A tryptophan on a β-strand, with arginines spread over the surrounding helices and loops, marked this site on a DUF192 domain-containing protein from Planctomycetota.

Target sequence: MTRGLAICLGMLLGCAPGTTGLNAAPSQDQPSEAGPPPPAPLAPHPISKLKRLRIELADEAFVMEIADDQRSRSRGLSGRTRLAPNEGMLFVYPEPRELGFWMNECLTDLDILYVDSQGRIKSMHRMKKEPPRREGERRSEYEARLPRYRSVHLVQFALEFAPGTIDRLKLRLGDTVELPRATLVKDAT

Starting 86-residue minibinder: MPFFEDEIALIEIDDDDEIDEADLEQIDSALSKFKRESFVLEVVVKNPERFARKYIEERGYKIEDVFVIGEDEGRGVAEAFIVVKR

The predicted pose of the binder on its target:
Amino acid sequence: MTRGLAICLGMLLGCAPGTTGLNAAPSQDQPSEAGPPPPAPLAPHPISKLKRLRIELADEAFVMEIADDQRSRSRGLSGRTRLAPNEGMLFVYPEPRELGFWMNECLTDLDILYVDSQGRIKSMHRMKKEPPRREGERRSEYEARLPRYRSVHLVQFALEFAPGTIDRLKLRLGDTVELPRATLVKDAT
Amino acid sequence: MPFFEDEIALIEIDDDDEIDEADLEQIDSALSKFKRESFVLEVVVKNPERFARKYIEERGYKIEDVFVIGEDEGRGVAEAFIVVKR
Repeated sequence: MTRGLAICLGMLLGCAPGTTGLNAAPSQDQPSEAGPPPPAPLAPHPISKLKRLRIELADEAFVMEIADDQRSRSRGLSGRTRLAPNEGMLFVYPEPRELGFWMNECLTDLDILYVDSQGRIKSMHRMKKEPPRREGERRSEYEARLPRYRSVHLVQFALEFAPGTIDRLKLRLGDTVELPRATLVKDAT
Repeated sequence: MPFFEDEIALIEIDDDDEIDEADLEQIDSALSKFKRESFVLEVVVKNPERFARKYIEERGYKIEDVFVIGEDEGRGVAEAFIVVKR
């Protein structure tokens, strides 16, 4: 029932050699030193192989893995036992839609932001990991008991962070997340 | 992870070495559930890689990924996602 190895959502940590990120690092708010060179492009994430993007949120810098196709979105953060406070995953969809997330085989709590095409936070949740699938529990029964964390609104982005990020950053509905949205959406499939 | 009926269709087959007519209907129903070019099948089968090749790829779909999310040793099955493209 419980596989105990419930790093299931990435249990092959050589998990799909992800598409290497081609995206250049975004501009970061830099200290007063005059004319520093642009930041080097981020290497793909060592586990997911996804390209990464630097963003700023509530005056803090984050490094986000970009999940912009069905394969990367489906794998998500599976297999991760933790995220650093400055790390996360940015899910990008080619068109606005209602989204839902669940903590299927997830090994850590996560905070999630649902963000619309204009970059506004429309909803957010503090998602809790659930007891793993039990021995003898069919997959459909396990999934039926998982809470659903819905965007409620049409959104185009979802951002997952370490638990407690919403409270630490004092995020509010309607706050703007600065993202290179046109570029992100153009690359999404 | 993203969830919902409009993103994932579940297929449970206890013995994919012995597919019967009901199993084929389940497979065909799941494959026809979505109109989008790319979608996900969640499968509970003995051998997800073989299942993907024999019952999905041979029907003309492309397999973008197969990754196991769990196993049920008591039933002798693996639980996996198959990322499919039309």

All structures and outcomes here are predictions, with no measured affinities behind them. At the start, the binder's first strand paired with target Gly100 and Trp102, while its acidic side chains met target arginines. Substituted residues below belong to the binder, and their contact partners to the target.

The first design changed methionine 1, which lay against Trp102 and Asn104, to glycine. It was expected to be neither a stronger nor a weaker binder, and the starting design was retained. Glycine only grazed those residues, suggesting that the methionine was dispensable.

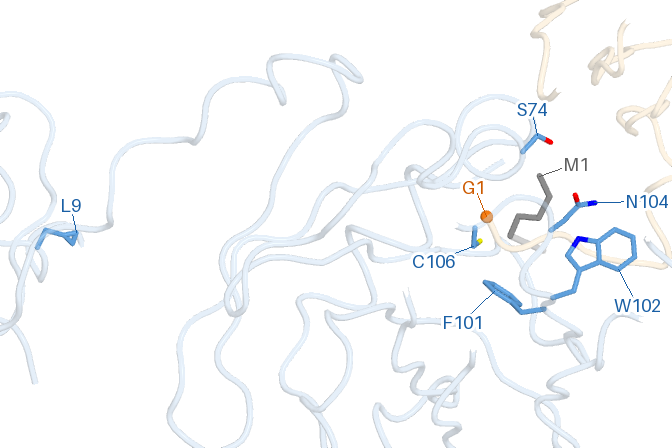
Methionine 1 to glycine near target Trp102 and Asn104, with the old side chain gray, the new orange and target residues blue. Each close-up shows one of several predicted models, with close polar atoms joined by dashes; the discussion ignores those that don't recur across predictions.

Next came proline 2 to isoleucine, arginine 36 to proline and glutamate 79 to tyrosine. Proline had touched Arg73, Phe91 and Phe101, arginine had sat near Arg97, and glutamate had formed salt bridges with Arg133 and Arg139. A far weaker binder was expected. No reliable pose emerged, so the loss of those bridges was only one possible cause.

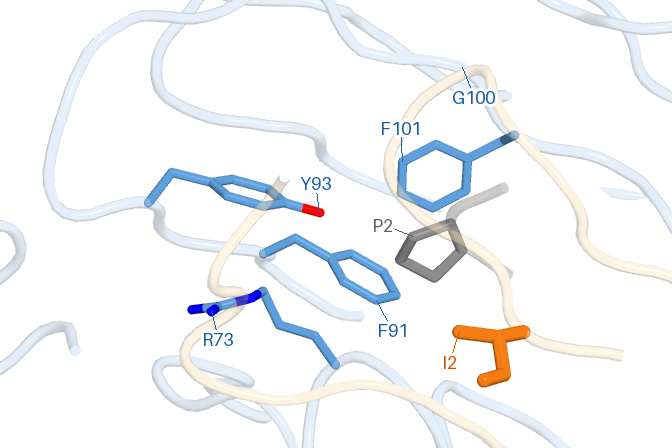
Proline 2 to isoleucine, laid onto the earlier pose beside target Arg73, Phe91 and Phe101.

Isoleucine 69 to aspartate replaced a fourth-strand residue that only brushed Glu105 and Arg139. This was expected to be a stronger binder and became the best design so far. Aspartate formed a salt bridge with target Arg75, which binder Asp65 gave up. An acid probably suited this basic patch better than an underused hydrophobic group.

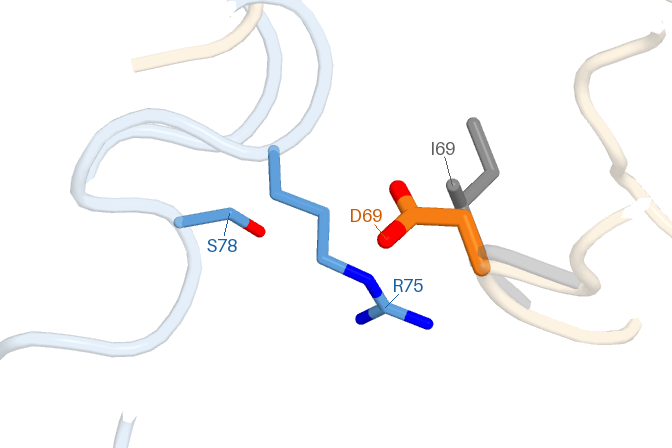
Isoleucine 69 to aspartate near target Arg75 and Ser78, with the old binder laid onto the new pose.

Onto that design went proline 2 to phenylalanine, glutamate 5 to lysine and aspartate 14 to valine. Proline now had a backbone hydrogen bond to Trp102, glutamate paired with Arg148 and Arg150, and aspartate with Arg138. The result was expected to be a weaker binder. Phenylalanine reached Trp102, but both acids' bridges disappeared and lysine sat near Arg148, plausibly a poor trade in charge.

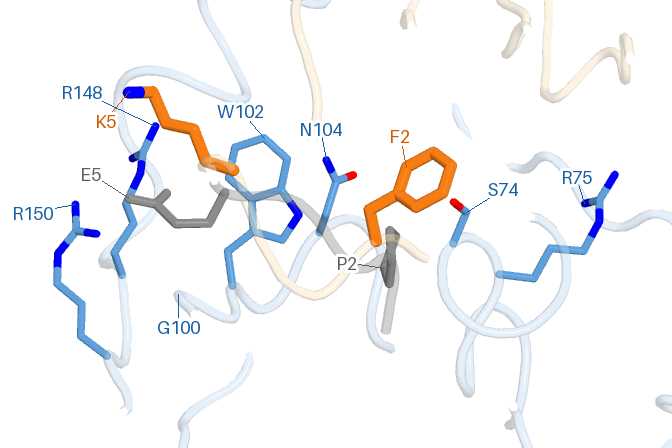
Proline 2 to phenylalanine and glutamate 5 to lysine near target Trp102, Arg148 and Arg150.

Another design combined methionine 1 to tyrosine, valine 40 to serine and phenylalanine 81 to tyrosine. Methionine by then touched Leu77, Cys106 and Glu160, valine rested on Gln70, and phenylalanine skimmed Ser74. The expectation was a weaker binder. Binder Tyr1 hydrogen-bonded to Asn104, Ser40 to Gln70, and Tyr81 lay against Ser74, so the contacts did not explain the decline.

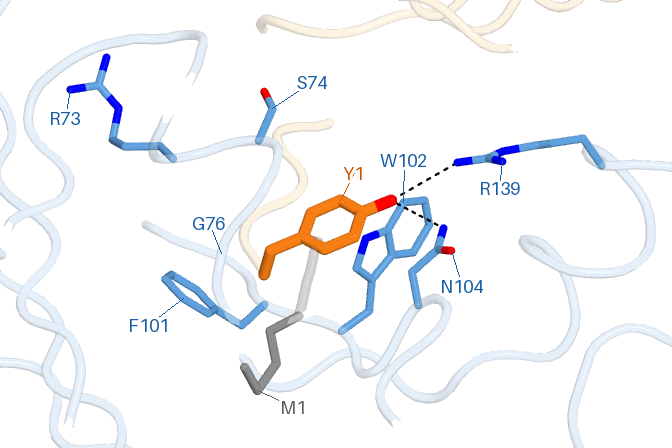
Methionine 1 to tyrosine near target Ser74, Trp102 and Asn104.

Phenylalanine 67 to valine shortened a fourth-strand side chain lying across target Arg71 and Arg75. It was expected to give a weaker binder. Valine reached only Arg71 and the pose moved, suggesting that a broad ring, which can attract arginine's positive charge, had steadied this patch.

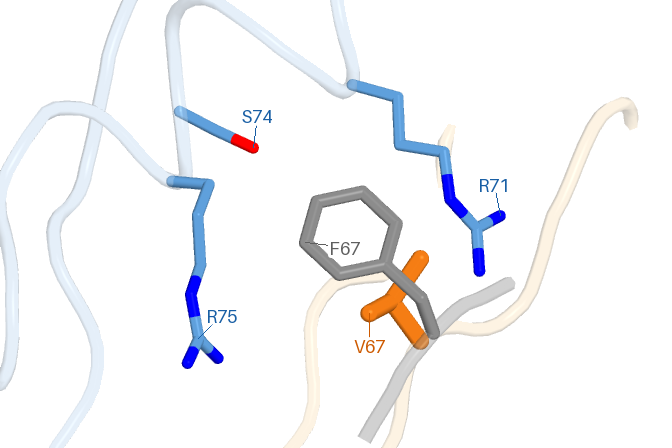
Phenylalanine 67 to valine near target Arg71 and Arg75.

Methionine 1 to glycine returned alongside phenylalanine 4 to isoleucine and isoleucine 8 to tyrosine. Methionine still touched Leu77, Cys106 and Glu160, phenylalanine met Trp102, and isoleucine had no lasting partner. Expected to be a stronger binder, this design was carried forward. Glycine paired with the Trp102 backbone, the new isoleucine settled against Tyr93 and Leu99, and tyrosine met Trp102 while hydrogen-bonding to Glu143. The wider coverage probably helped, though no single substitution could be credited.

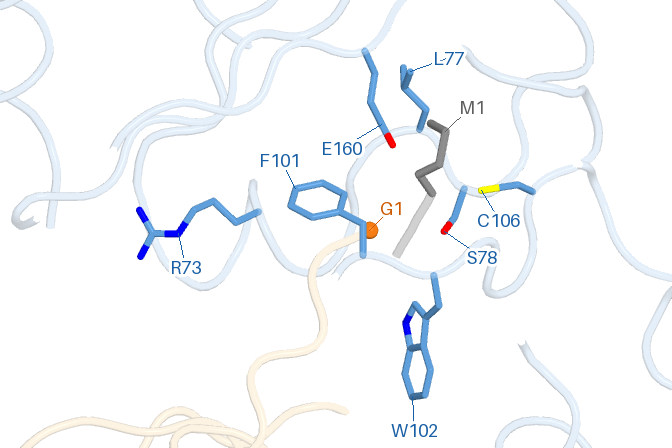
Methionine 1 to glycine near target Leu77, Trp102, Cys106 and Glu160.

Proline 2 to lysine, phenylalanine 67 to leucine and arginine 75 to isoleucine followed. Proline had sat against Arg73, Phe91 and Phe101, phenylalanine against target Arg71 and Arg75, and the binder's arginine near Arg133 and Arg138. This was expected to be a far weaker binder. Lysine paired with Glu105, but the pose changed and binder Gly1 and Phe3 lost their backbone bonds to Trp102 and Gly100. Disturbed strand pairing was a likely contributor.

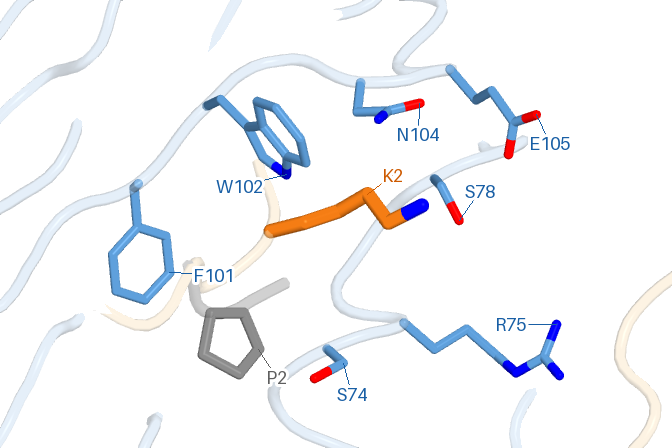
Proline 2 to lysine near target Trp102 and Glu105, with the old binder laid onto the new pose.

Valine 83 to isoleucine enlarged a fifth-strand residue resting on Gln70. A stronger binder was expected, and the substitution was kept. The partner remained Gln70, so the extra carbon may have improved the fit, although the contacts showed no clear cause.

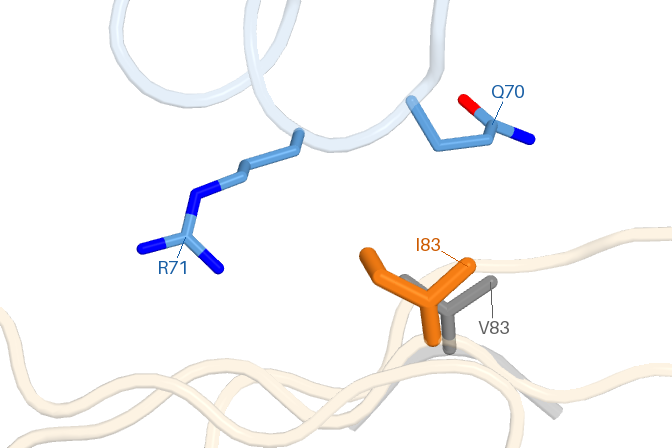
Valine 83 to isoleucine near target Gln70 and Arg71.

Glutamate 18 to asparagine, phenylalanine 34 to methionine and valine 66 to alanine altered two loops and the fourth strand, at positions without persistent target contacts. The combination was expected to be a stronger binder and became the best design so far. Alanine grazed Arg71, binder Glu7 gained a hydrogen bond to Gln70, and binder Pro2 left Phe91. The benefit may have been indirect, and its source was unclear.

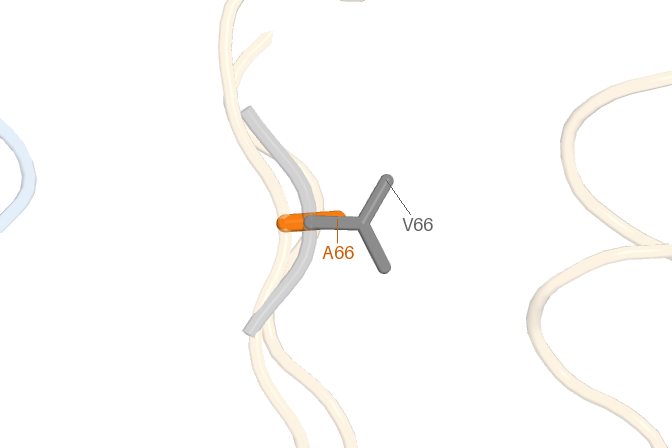
Valine 66 to alanine, with no target residue close enough to draw.

Phenylalanine 67 to leucine was then tried alone, removing the ring from target Arg71 and Arg75. The design was expected to be a weaker binder. Leucine kept only Arg71, and binder Phe81 lost Ser74. As with valine, hydrophobicity alone seemed insufficient.

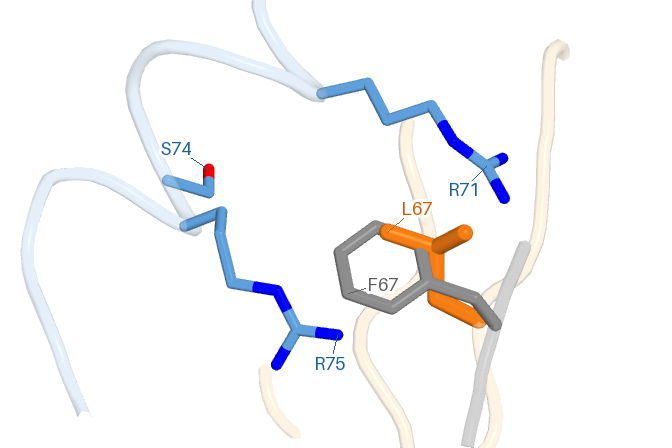
Phenylalanine 67 to leucine near target Arg71, Ser74 and Arg75.

Aspartate 65 to glutamine neutralized a fourth-strand acid paired with Arg71. A weaker binder was the expected result. Glutamine still hydrogen-bonded to that arginine, but apparently could not replace the attraction between opposite charges.

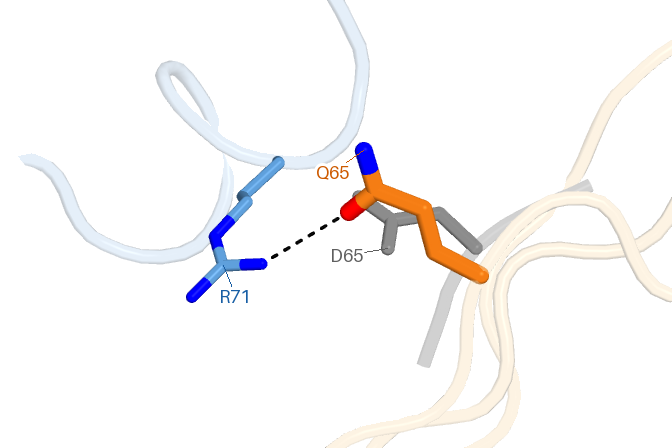
Aspartate 65 to glutamine beside target Arg71.

The next design joined proline 2 to leucine, aspartate 14 to alanine and glutamate 42 to aspartate. Proline had touched Arg73 and Phe101, while the acids bridged to Arg138 and Arg139, respectively. It was expected to be a far weaker binder. Leucine added contacts with Tyr93 and Leu99, but both bridges vanished, as did that from binder Glu79 to Arg133. Aspartate was perhaps too short for Arg139, and it remained near the like-charged Glu143.

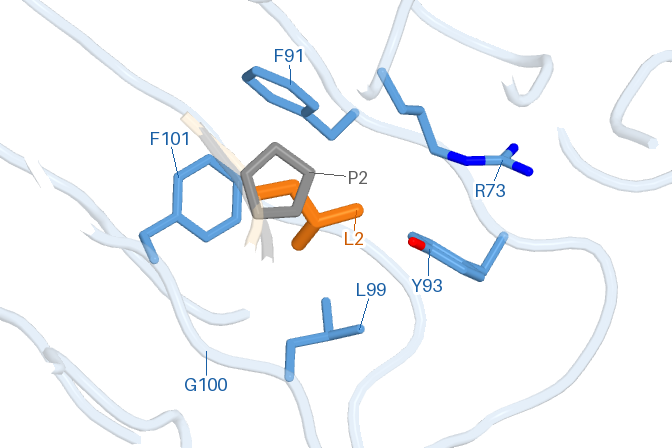
Proline 2 to leucine near target Arg73, Tyr93, Leu99 and Phe101.

Isoleucine 83 to tyrosine replaced a side chain that now touched both Gln70 and Arg71. This was expected to make a weaker binder. Tyrosine kept both partners and hydrogen-bonded to Ser74, but binder Phe81 lost Ser74 and binder Ser38 lost a hydrogen bond to Gln70. The ring may have crowded its neighbors.

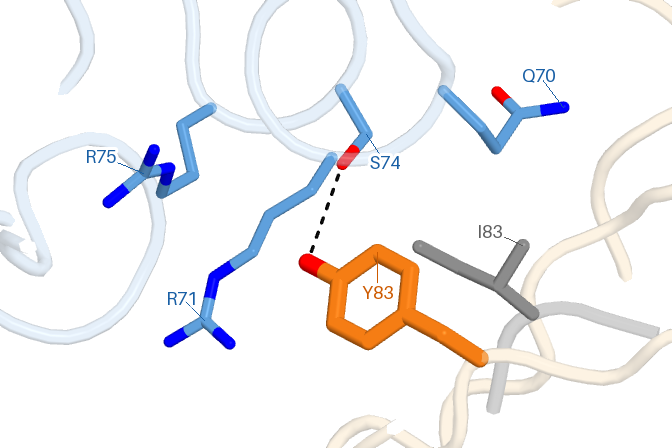
Isoleucine 83 to tyrosine near target Gln70, Arg71 and Ser74.

Phenylalanine 3 to valine came with leucine 10 to alanine and aspartate 65 to proline. Phenylalanine had contacted Gly100 through Trp102, Arg148 and Arg150; leucine had met Arg139 and Ser140; and aspartate had paired with Arg71. A far weaker binder was expected. It could not be placed reliably, and smaller side chains, lost charge or proline within a strand could each have contributed.

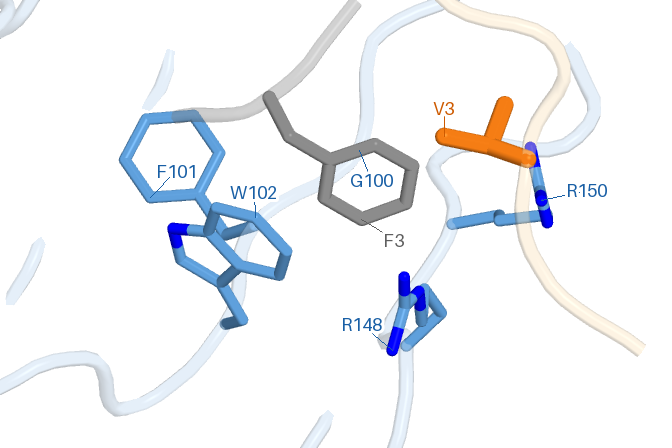
Phenylalanine 3 to valine, laid onto the earlier pose beside target Trp102, Arg148 and Arg150.

Proline 2 to tyrosine, leucine 10 to tyrosine and aspartate 72 to lysine were made together. Proline had rested on Arg73 and Phe101, leucine on Arg139 and Ser140, and aspartate had no stable partner. The expectation was a far weaker binder. In a shifted pose, the tyrosines lost Arg73 and Ser140, and binder Tyr8 lost its bond to Glu143. The added bulk may have fitted poorly.

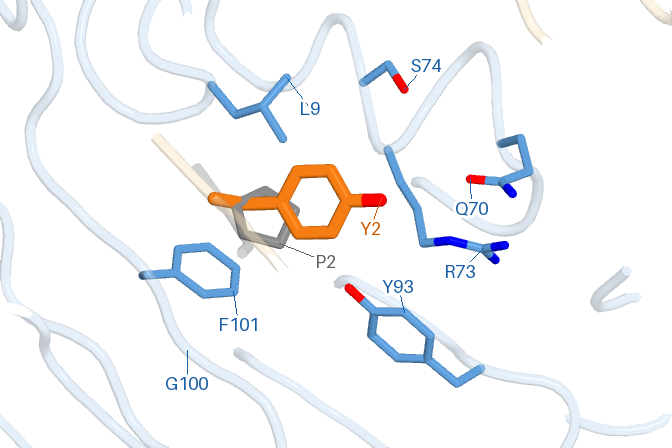
Proline 2 to tyrosine near target Arg73 and Phe101.

Aspartate 65 to valine put a hydrophobic group in place of the acid paired with Arg71. It was expected to be a weaker binder. Valine scarcely reached Arg71, and binder Phe67 lost target Arg75. Together with the glutamine result, this pointed to a need for negative charge here.

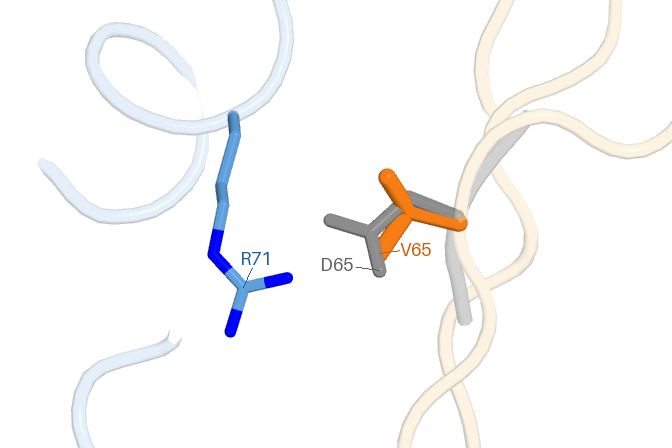
Aspartate 65 to valine beside target Arg71, with the old binder laid onto the new pose.

Glutamate 7 to arginine was combined with phenylalanine 39 to tyrosine and phenylalanine 67 to methionine. Glutamate had bonded to Gln70 and Arg97, binder Phe39 had brushed Gln70, and binder Phe67 had spanned target Arg71 and Arg75. This was expected to be a far weaker binder. Tyrosine and methionine kept the old contacts, but arginine faced Arg97 and binder Ile4 lost Tyr93 and Leu99. Charge repulsion was a plausible cause, though it was not isolated.

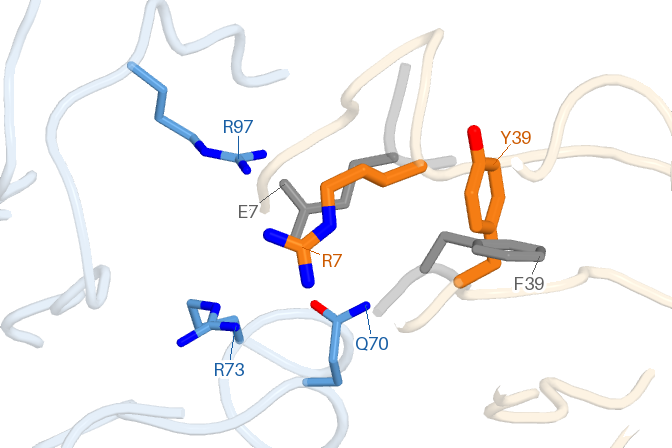
Glutamate 7 to arginine and phenylalanine 39 to tyrosine near target Gln70, Arg73 and Arg97.

The best design overall was the tenth, which had acquired Gly1, Ile4, Tyr8, Asn18, Met34, Ala66, Asp69 and Ile83. Its interface was confidently modeled, and it was expected to be a far stronger binder than the start.

Final sequence: GPFIEDEYALIEIDDDDNIDEADLEQIDSALSKMKRESFVLEVVVKNPERFARKYIEERGYKIEDAFVDGEDEGRGVAEAFIIVKR

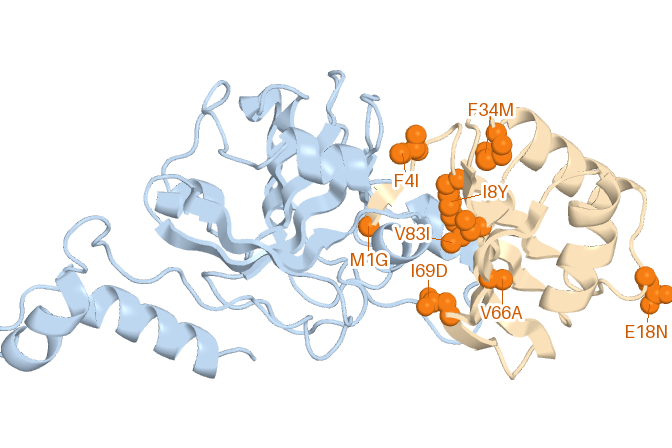
The final complex, with the target pale blue, the binder pale orange and side chains that differ from the start as orange spheres.

The predictions favored a binder whose first strand paired with target Gly100 and Trp102, with proline at position 2 and phenylalanine at 3, supported by isoleucine at 4, tyrosine at 8 and leucine at 10. They also favored acids at binder positions 5, 7, 12, 14, 42 and 79, facing target arginines. These preferences rested on modeled contacts and combined substitutions. Single substitutions gave firmer support for aspartate at 65, an aromatic ring at 67, isoleucine at 83 and aspartate at 69, although the salt bridge from 69 did not persist in the final model. The predictions disfavored valine or leucine at 67, tyrosine at 83, and designs that replaced binder Pro2 or that removed or reversed the charges paired with the target's arginines.